# Editing a minibinder against a YHS domain protein

The target is a YHS domain-containing protein from the Terrabacteria group: MAQAKDPVCGMMVDTETAEHKSEYKGTTYYFCAPGCKRAFDRDPEAYLAEGGESHEGHEHHGHHGHGHH

The starting design is a 94-residue minibinder: SIDIDKLIDEYLDKKYPERAEFYKKVFYRLFGEFKEKRGGKLSKKQQLMAETMIDDAIEAAEKENPNGVTEEDIEKLFKKRVGPMYLNMIRMPN

The target's site has a largely nonpolar patch formed by Val8, Cys9, Met11 and Cys32 through Cys36. Beside it, a helical stretch presents the charged Arg38 and Arg42, followed by Asp43 and Tyr47. The binder's helices 4 and 5 cover the patch, while helix 3 runs along the charged stretch.

All structures and binding outcomes here come from computation, not laboratory measurement. Each candidate is built on the template, the best design so far, and compared with it. Edited residues always belong to the binder.

## K15A, R81V and N88Q

Lys15 lies near the target's like-charged Arg42. Arg81 rests on target Pro34 and makes a backbone hydrogen bond with Gly35, while Asn88 touches target Cys9 and hydrogen-bonds to the Val8 backbone. Swapped into the template, these edits are predicted to impair binding severely. No reliable pose emerges, and the three effects cannot be separated.

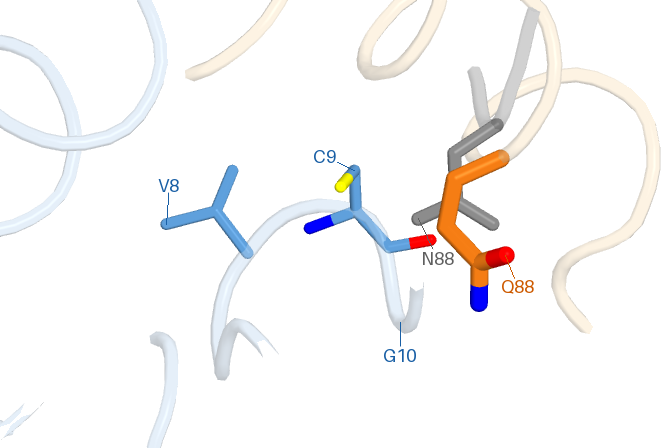
N88Q beside target Val8, Cys9 and Gly10, with the old side chain gray, the new one orange and target residues blue. Here and below, any dashes link polar atoms that lie close in one sampled model; the text goes by what most predictions agree on, which may be fewer bonds.

## K44R, L48F and E59R

Lys44 has no steady contact, Leu48 packs against target Asp43 and Tyr47, and Glu59 forms a salt bridge with target Arg38. Against the template, predicted binding is far weaker, and the complex is poorly defined. Charge reversal at 59 and extra bulk at 48 are both plausible causes.

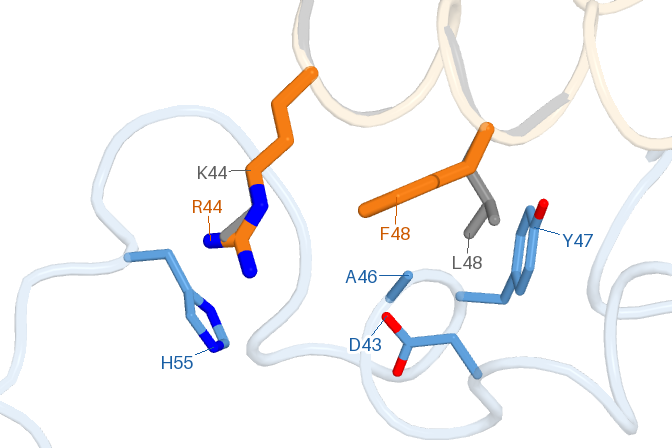
L48F and K44R, overlaid on the template's pose, with target Asp43, Ala46 and Tyr47.

## N88K

Asn88, in helix 5, meets the target's Val8 backbone and Cys9. The prediction for lysine is a clear affinity gain, and this candidate becomes the template. Lys88 stays against Cys9 but gives up the hydrogen bond, which therefore seems dispensable. Elsewhere, binder Lys45 gains a salt bridge with target Glu50. The local contacts do not explain the improvement.

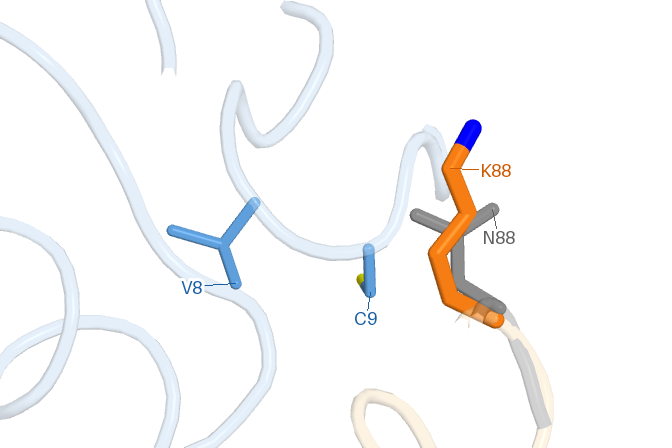
N88K with target Val8 and Cys9.

## E59R

Glu59, in helix 3, pairs with target Arg38. Placed in the template alone, arginine is predicted to impair binding greatly, leaving no dependable pose. It probably turns an attraction between opposite charges into repulsion.

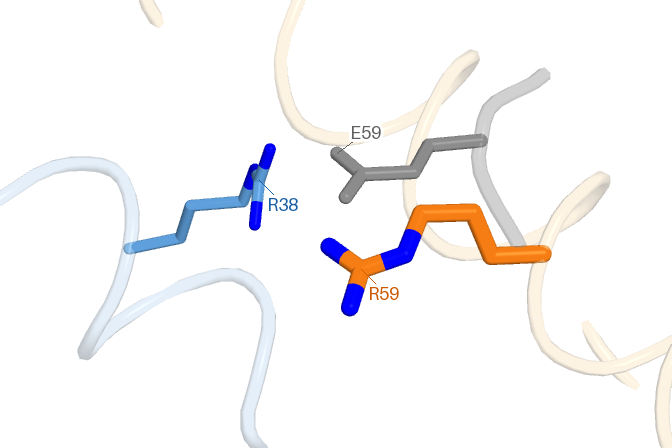
E59R with target Arg38.

## D56E

Asp56, one helical turn from Glu59, also packs against target Arg38 and forms a salt bridge with it. Candidate and template are about equivalent in predicted binding, so the edit is not kept. The longer glutamate preserves the bridge and reaches target Pro34 and Gly35, while binder Lys15 now lies near the like-charged Arg38. The position appears to accept either acid.

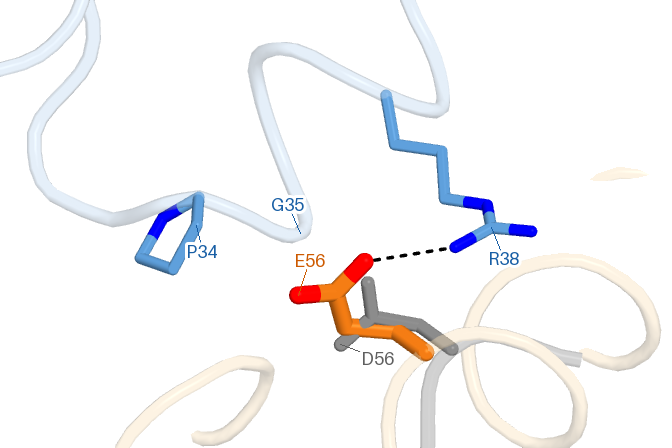
D56E with target Pro34, Gly35 and Arg38.

## K15T, L48S, M49F and R81W

Lys15 is near target Arg42, Leu48 and Met49 both lean on target Tyr47, and Arg81 covers target Pro34. The forecast is a large affinity loss, with no trustworthy pose. Reshaping both Tyr47 partners may spoil their fit, but the other edits could matter as much.

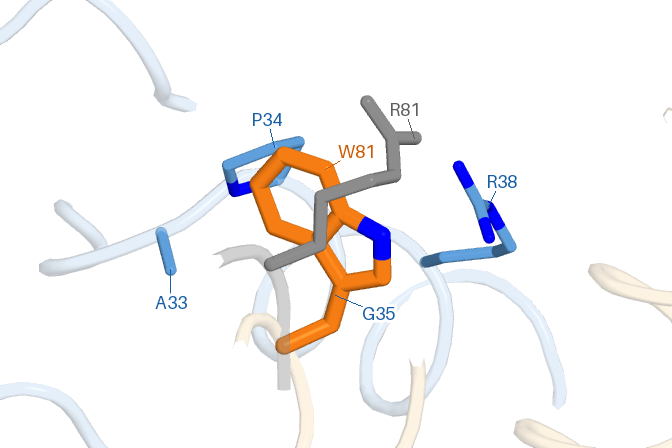
R81W with target Ala33, Pro34, Gly35 and Arg38.

## K45F, D55P and R81N

Lys45 contacts target Tyr47 and Glu50, Asp55 forms a salt bridge with target Arg42, and Arg81 meets target Pro34 and Gly35. Introduced into the template, the set sharply impairs modelled binding.

Asn81 retains the arginine's contacts. Phe45 keeps its neighbors but loses the salt bridge, and Pro55 has no steady contact. Binder Leu48 and Thr52 also lose some packing, which new contacts from binder Val82 and Lys88 evidently fail to offset. Proline is a likely contributor, since it removes a charge and lacks the backbone NH that helps hold a helix together.

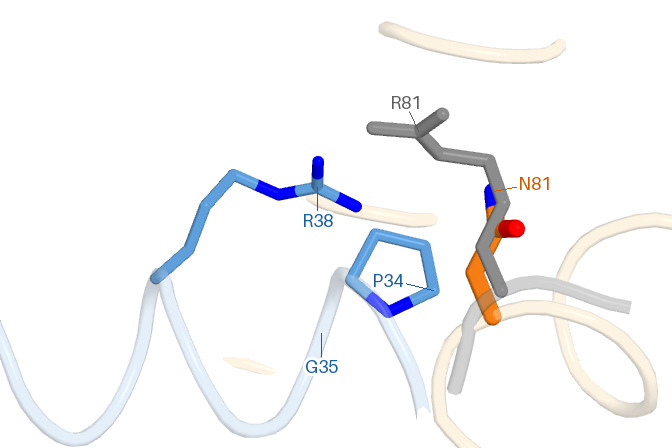
R81N with target Pro34, Gly35 and Arg38.

## L48Y

Leu48, in helix 3, sits against target Asp43 and Tyr47. Relative to the template, tyrosine gives far weaker predicted binding and no convincing pose. A rigid ring with a polar tip may not fit where the smaller leucine does.

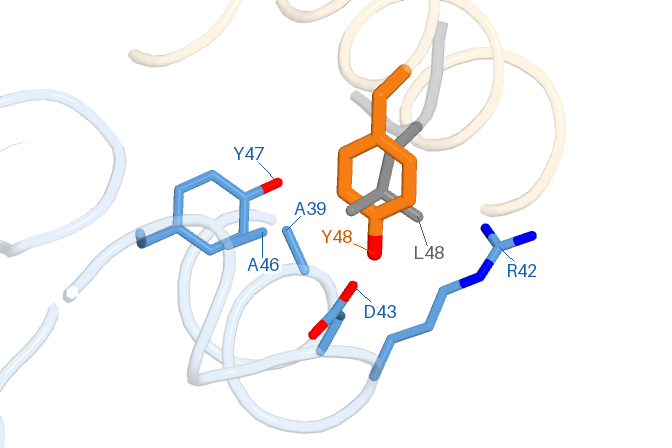
L48Y with target Arg42, Asp43, Ala46 and Tyr47.

## D56Q

Asp56 is one of the acids paired with target Arg38. The calculation points to a large affinity loss, and the binder's placement becomes uncertain. Glutamine is nearly the shape of the tolerated glutamate but is neutral, which suggests that negative charge matters more here than length.

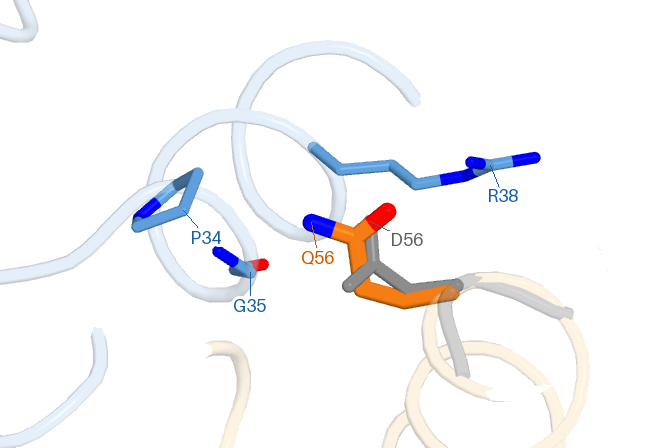
D56Q, overlaid on the template's pose, with target Pro34, Gly35 and Arg38.

## R81K

Arg81, in helix 4, lies on target Pro34 and bonds to Gly35 through its backbone. Swapped into the template, lysine is expected to impair binding severely, and no reliable pose is found. Positive charge alone is apparently insufficient. Arginine's flat guanidinium group may matter, although the contacts do not establish why.

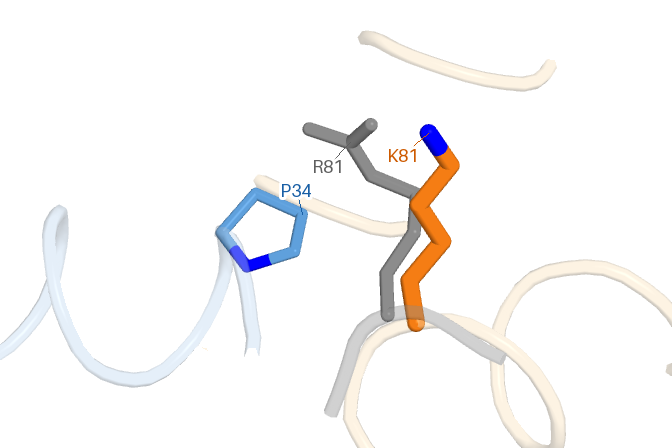
R81K with target Pro34.

## D56E, I58V and P84F

Asp56 pairs with target Arg38, Ile58 has no steady contact, and Pro84 touches target Cys9, Met11, Cys32 and Ala33. Compared with the template, predicted binding is stronger, and all three edits are carried forward.

Glu56 keeps the salt bridge and reaches Pro34 and Gly35, while Val58 stays off the interface. Phe84 lies on Cys9, Met11 and Cys32, sulfur-bearing residues that generally suit an aromatic ring. D56E alone made little difference, so P84F is an appealing explanation, though it is not isolated.

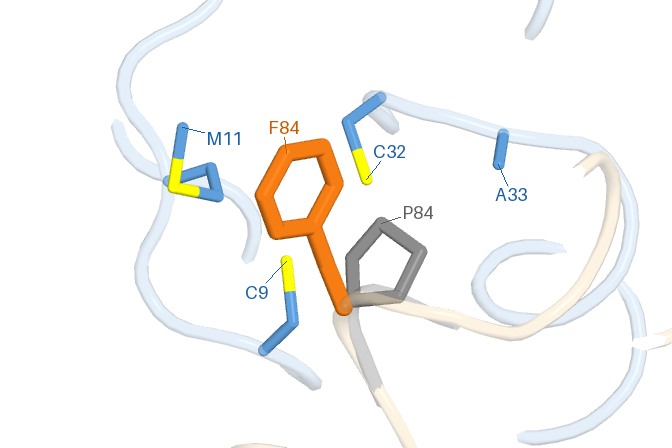
P84F with target Cys9, Met11, Cys32 and Ala33.

## E56D, R81E and K88N

Glu56 bridges to target Arg38, Arg81 meets target Pro34 and Gly35, and Lys88 touches target Cys9. The prediction is a steep affinity loss without a well-defined complex. Two edits restore residues that supported a pose in the starting design, so suspicion falls mainly on R81E, although K88N also undoes an earlier gain.

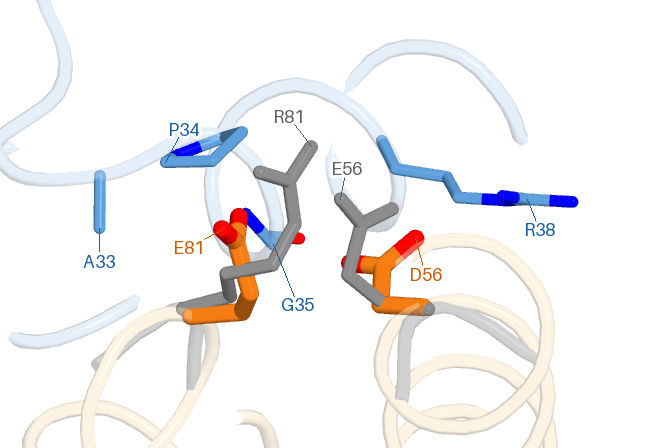
E56D and R81E, overlaid on the template's pose, with target Ala33, Pro34, Gly35 and Arg38.

## E21R, R38K and F84P

The binder's Glu21 and its own Arg38, both in helix 2, have no steady target contact. Phe84 covers target Cys9, Met11 and Cys32. Built into the template, these edits impair predicted binding. Pro84 touches the same residues, and the helix 2 replacements remain off the interface. The result fits a preference for phenylalanine's broader surface, but the distant edits could also contribute.

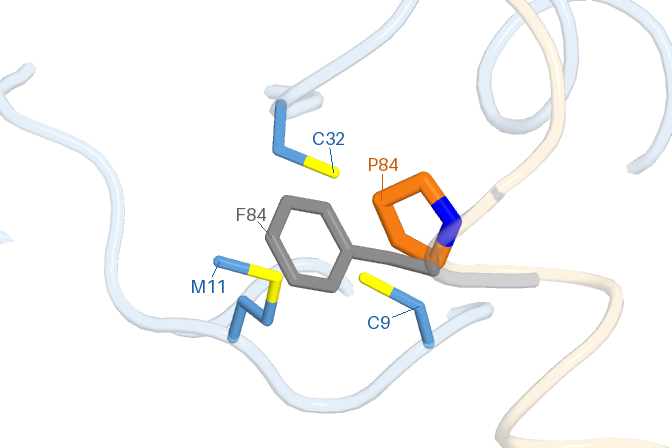
F84P with target Cys9, Met11 and Cys32.

## T52Q, D55T, K80W and R81M

Thr52 packs against target Arg38 and Ala39 and hydrogen-bonds to Arg42, which also pairs with binder Asp55. Lys80 grazes target Ala33, and Arg81 rests on target Pro34. Next to the template, computed binding is far weaker, with no credible pose. Changing both Arg42 partners may be costly, though replacing Arg81 could account for the loss too.

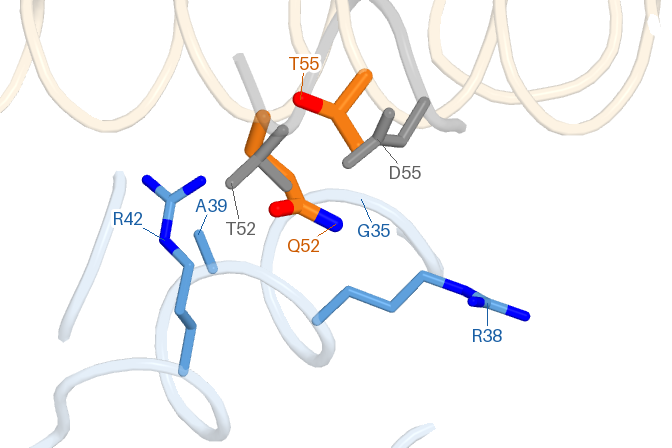
T52Q and D55T with target Gly35, Arg38, Ala39 and Arg42.

## M85I

Met85, in helix 5, nestles among target Val8, Gly35, Cys36 and Ala39. The model indicates a large affinity loss. Ile85 keeps Gly35 and Cys36 but loses Val8 and Ala39. Isoleucine is also hydrophobic, but its shorter, branched side chain probably cannot span the hollow as flexible methionine does.

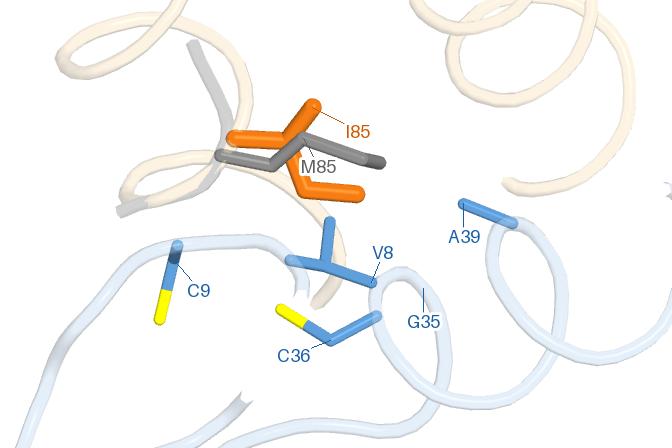
M85I with target Val8, Gly35, Cys36 and Ala39.

## R19N, K44Y, E51S and V82N

Arg19 and Lys44 have no steady contacts, while Glu51 only brushes target Arg42 and Val82 skims target Gly35. Swapped into the template, the set boosts predicted binding, and all four edits are kept.

Tyr44 gains a hydrogen bond to target Asp43, and Asn82 lightly touches target Ala33, Gly35 and Cys36. Ser51 remains marginal and Asn19 makes no steady contact. Binder Asp55 adds packing against target Arg38, while Phe84 loses Cys32. The new hydrogen bond may help, but no edit can be credited alone.

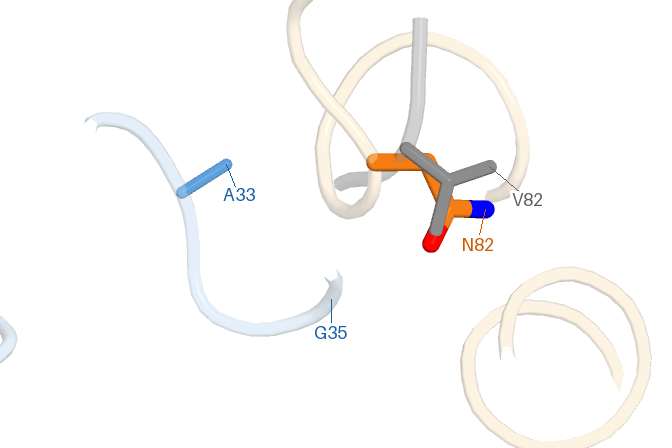
V82N with target Ala33 and Gly35.

## The resulting design

The best design overall carries R19N, K44Y, E51S, D56E, I58V, V82N, P84F and N88K. Its modelled interface is well defined, and its predicted binding is far stronger than the starting design's.

Its sequence is: SIDIDKLIDEYLDKKYPENAEFYKKVFYRLFGEFKEKRGGKLSYKQQLMASTMIDEAVEAAEKENPNGVTEEDIEKLFKKRNGFMYLKMIRMPN

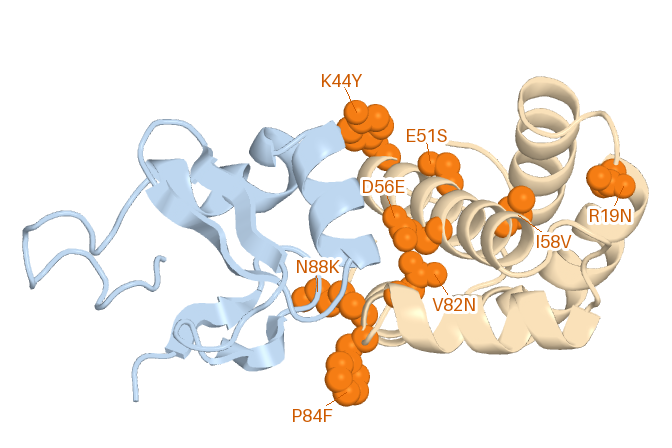
The final complex, with the target pale blue, the binder pale orange and side chains that differ from the start as orange spheres.

## What this target wants from a binder

The predictions favor acids facing the target's arginines: binder Glu59 and either acid at 56 for Arg38, and Asp55, supported by Thr52, for Arg42. Over the nonpolar patch, they favor flexible methionine at binder position 85, arginine at 81 and lysine over asparagine at 88. Phenylalanine at 84 is probably helpful.

At the other end of the site, the favored arrangement has binder Leu48, Met49 and Lys45 against target Tyr47. Tyrosine at 44 may add a useful hydrogen bond to target Asp43.

The predictions argue against neutralizing 56, reversing the charge at 59, placing tyrosine at 48 and, less directly, putting proline at 55. Even the conservative-looking R81K and M85I fare poorly, so side-chain shape appears to matter as well as chemical class.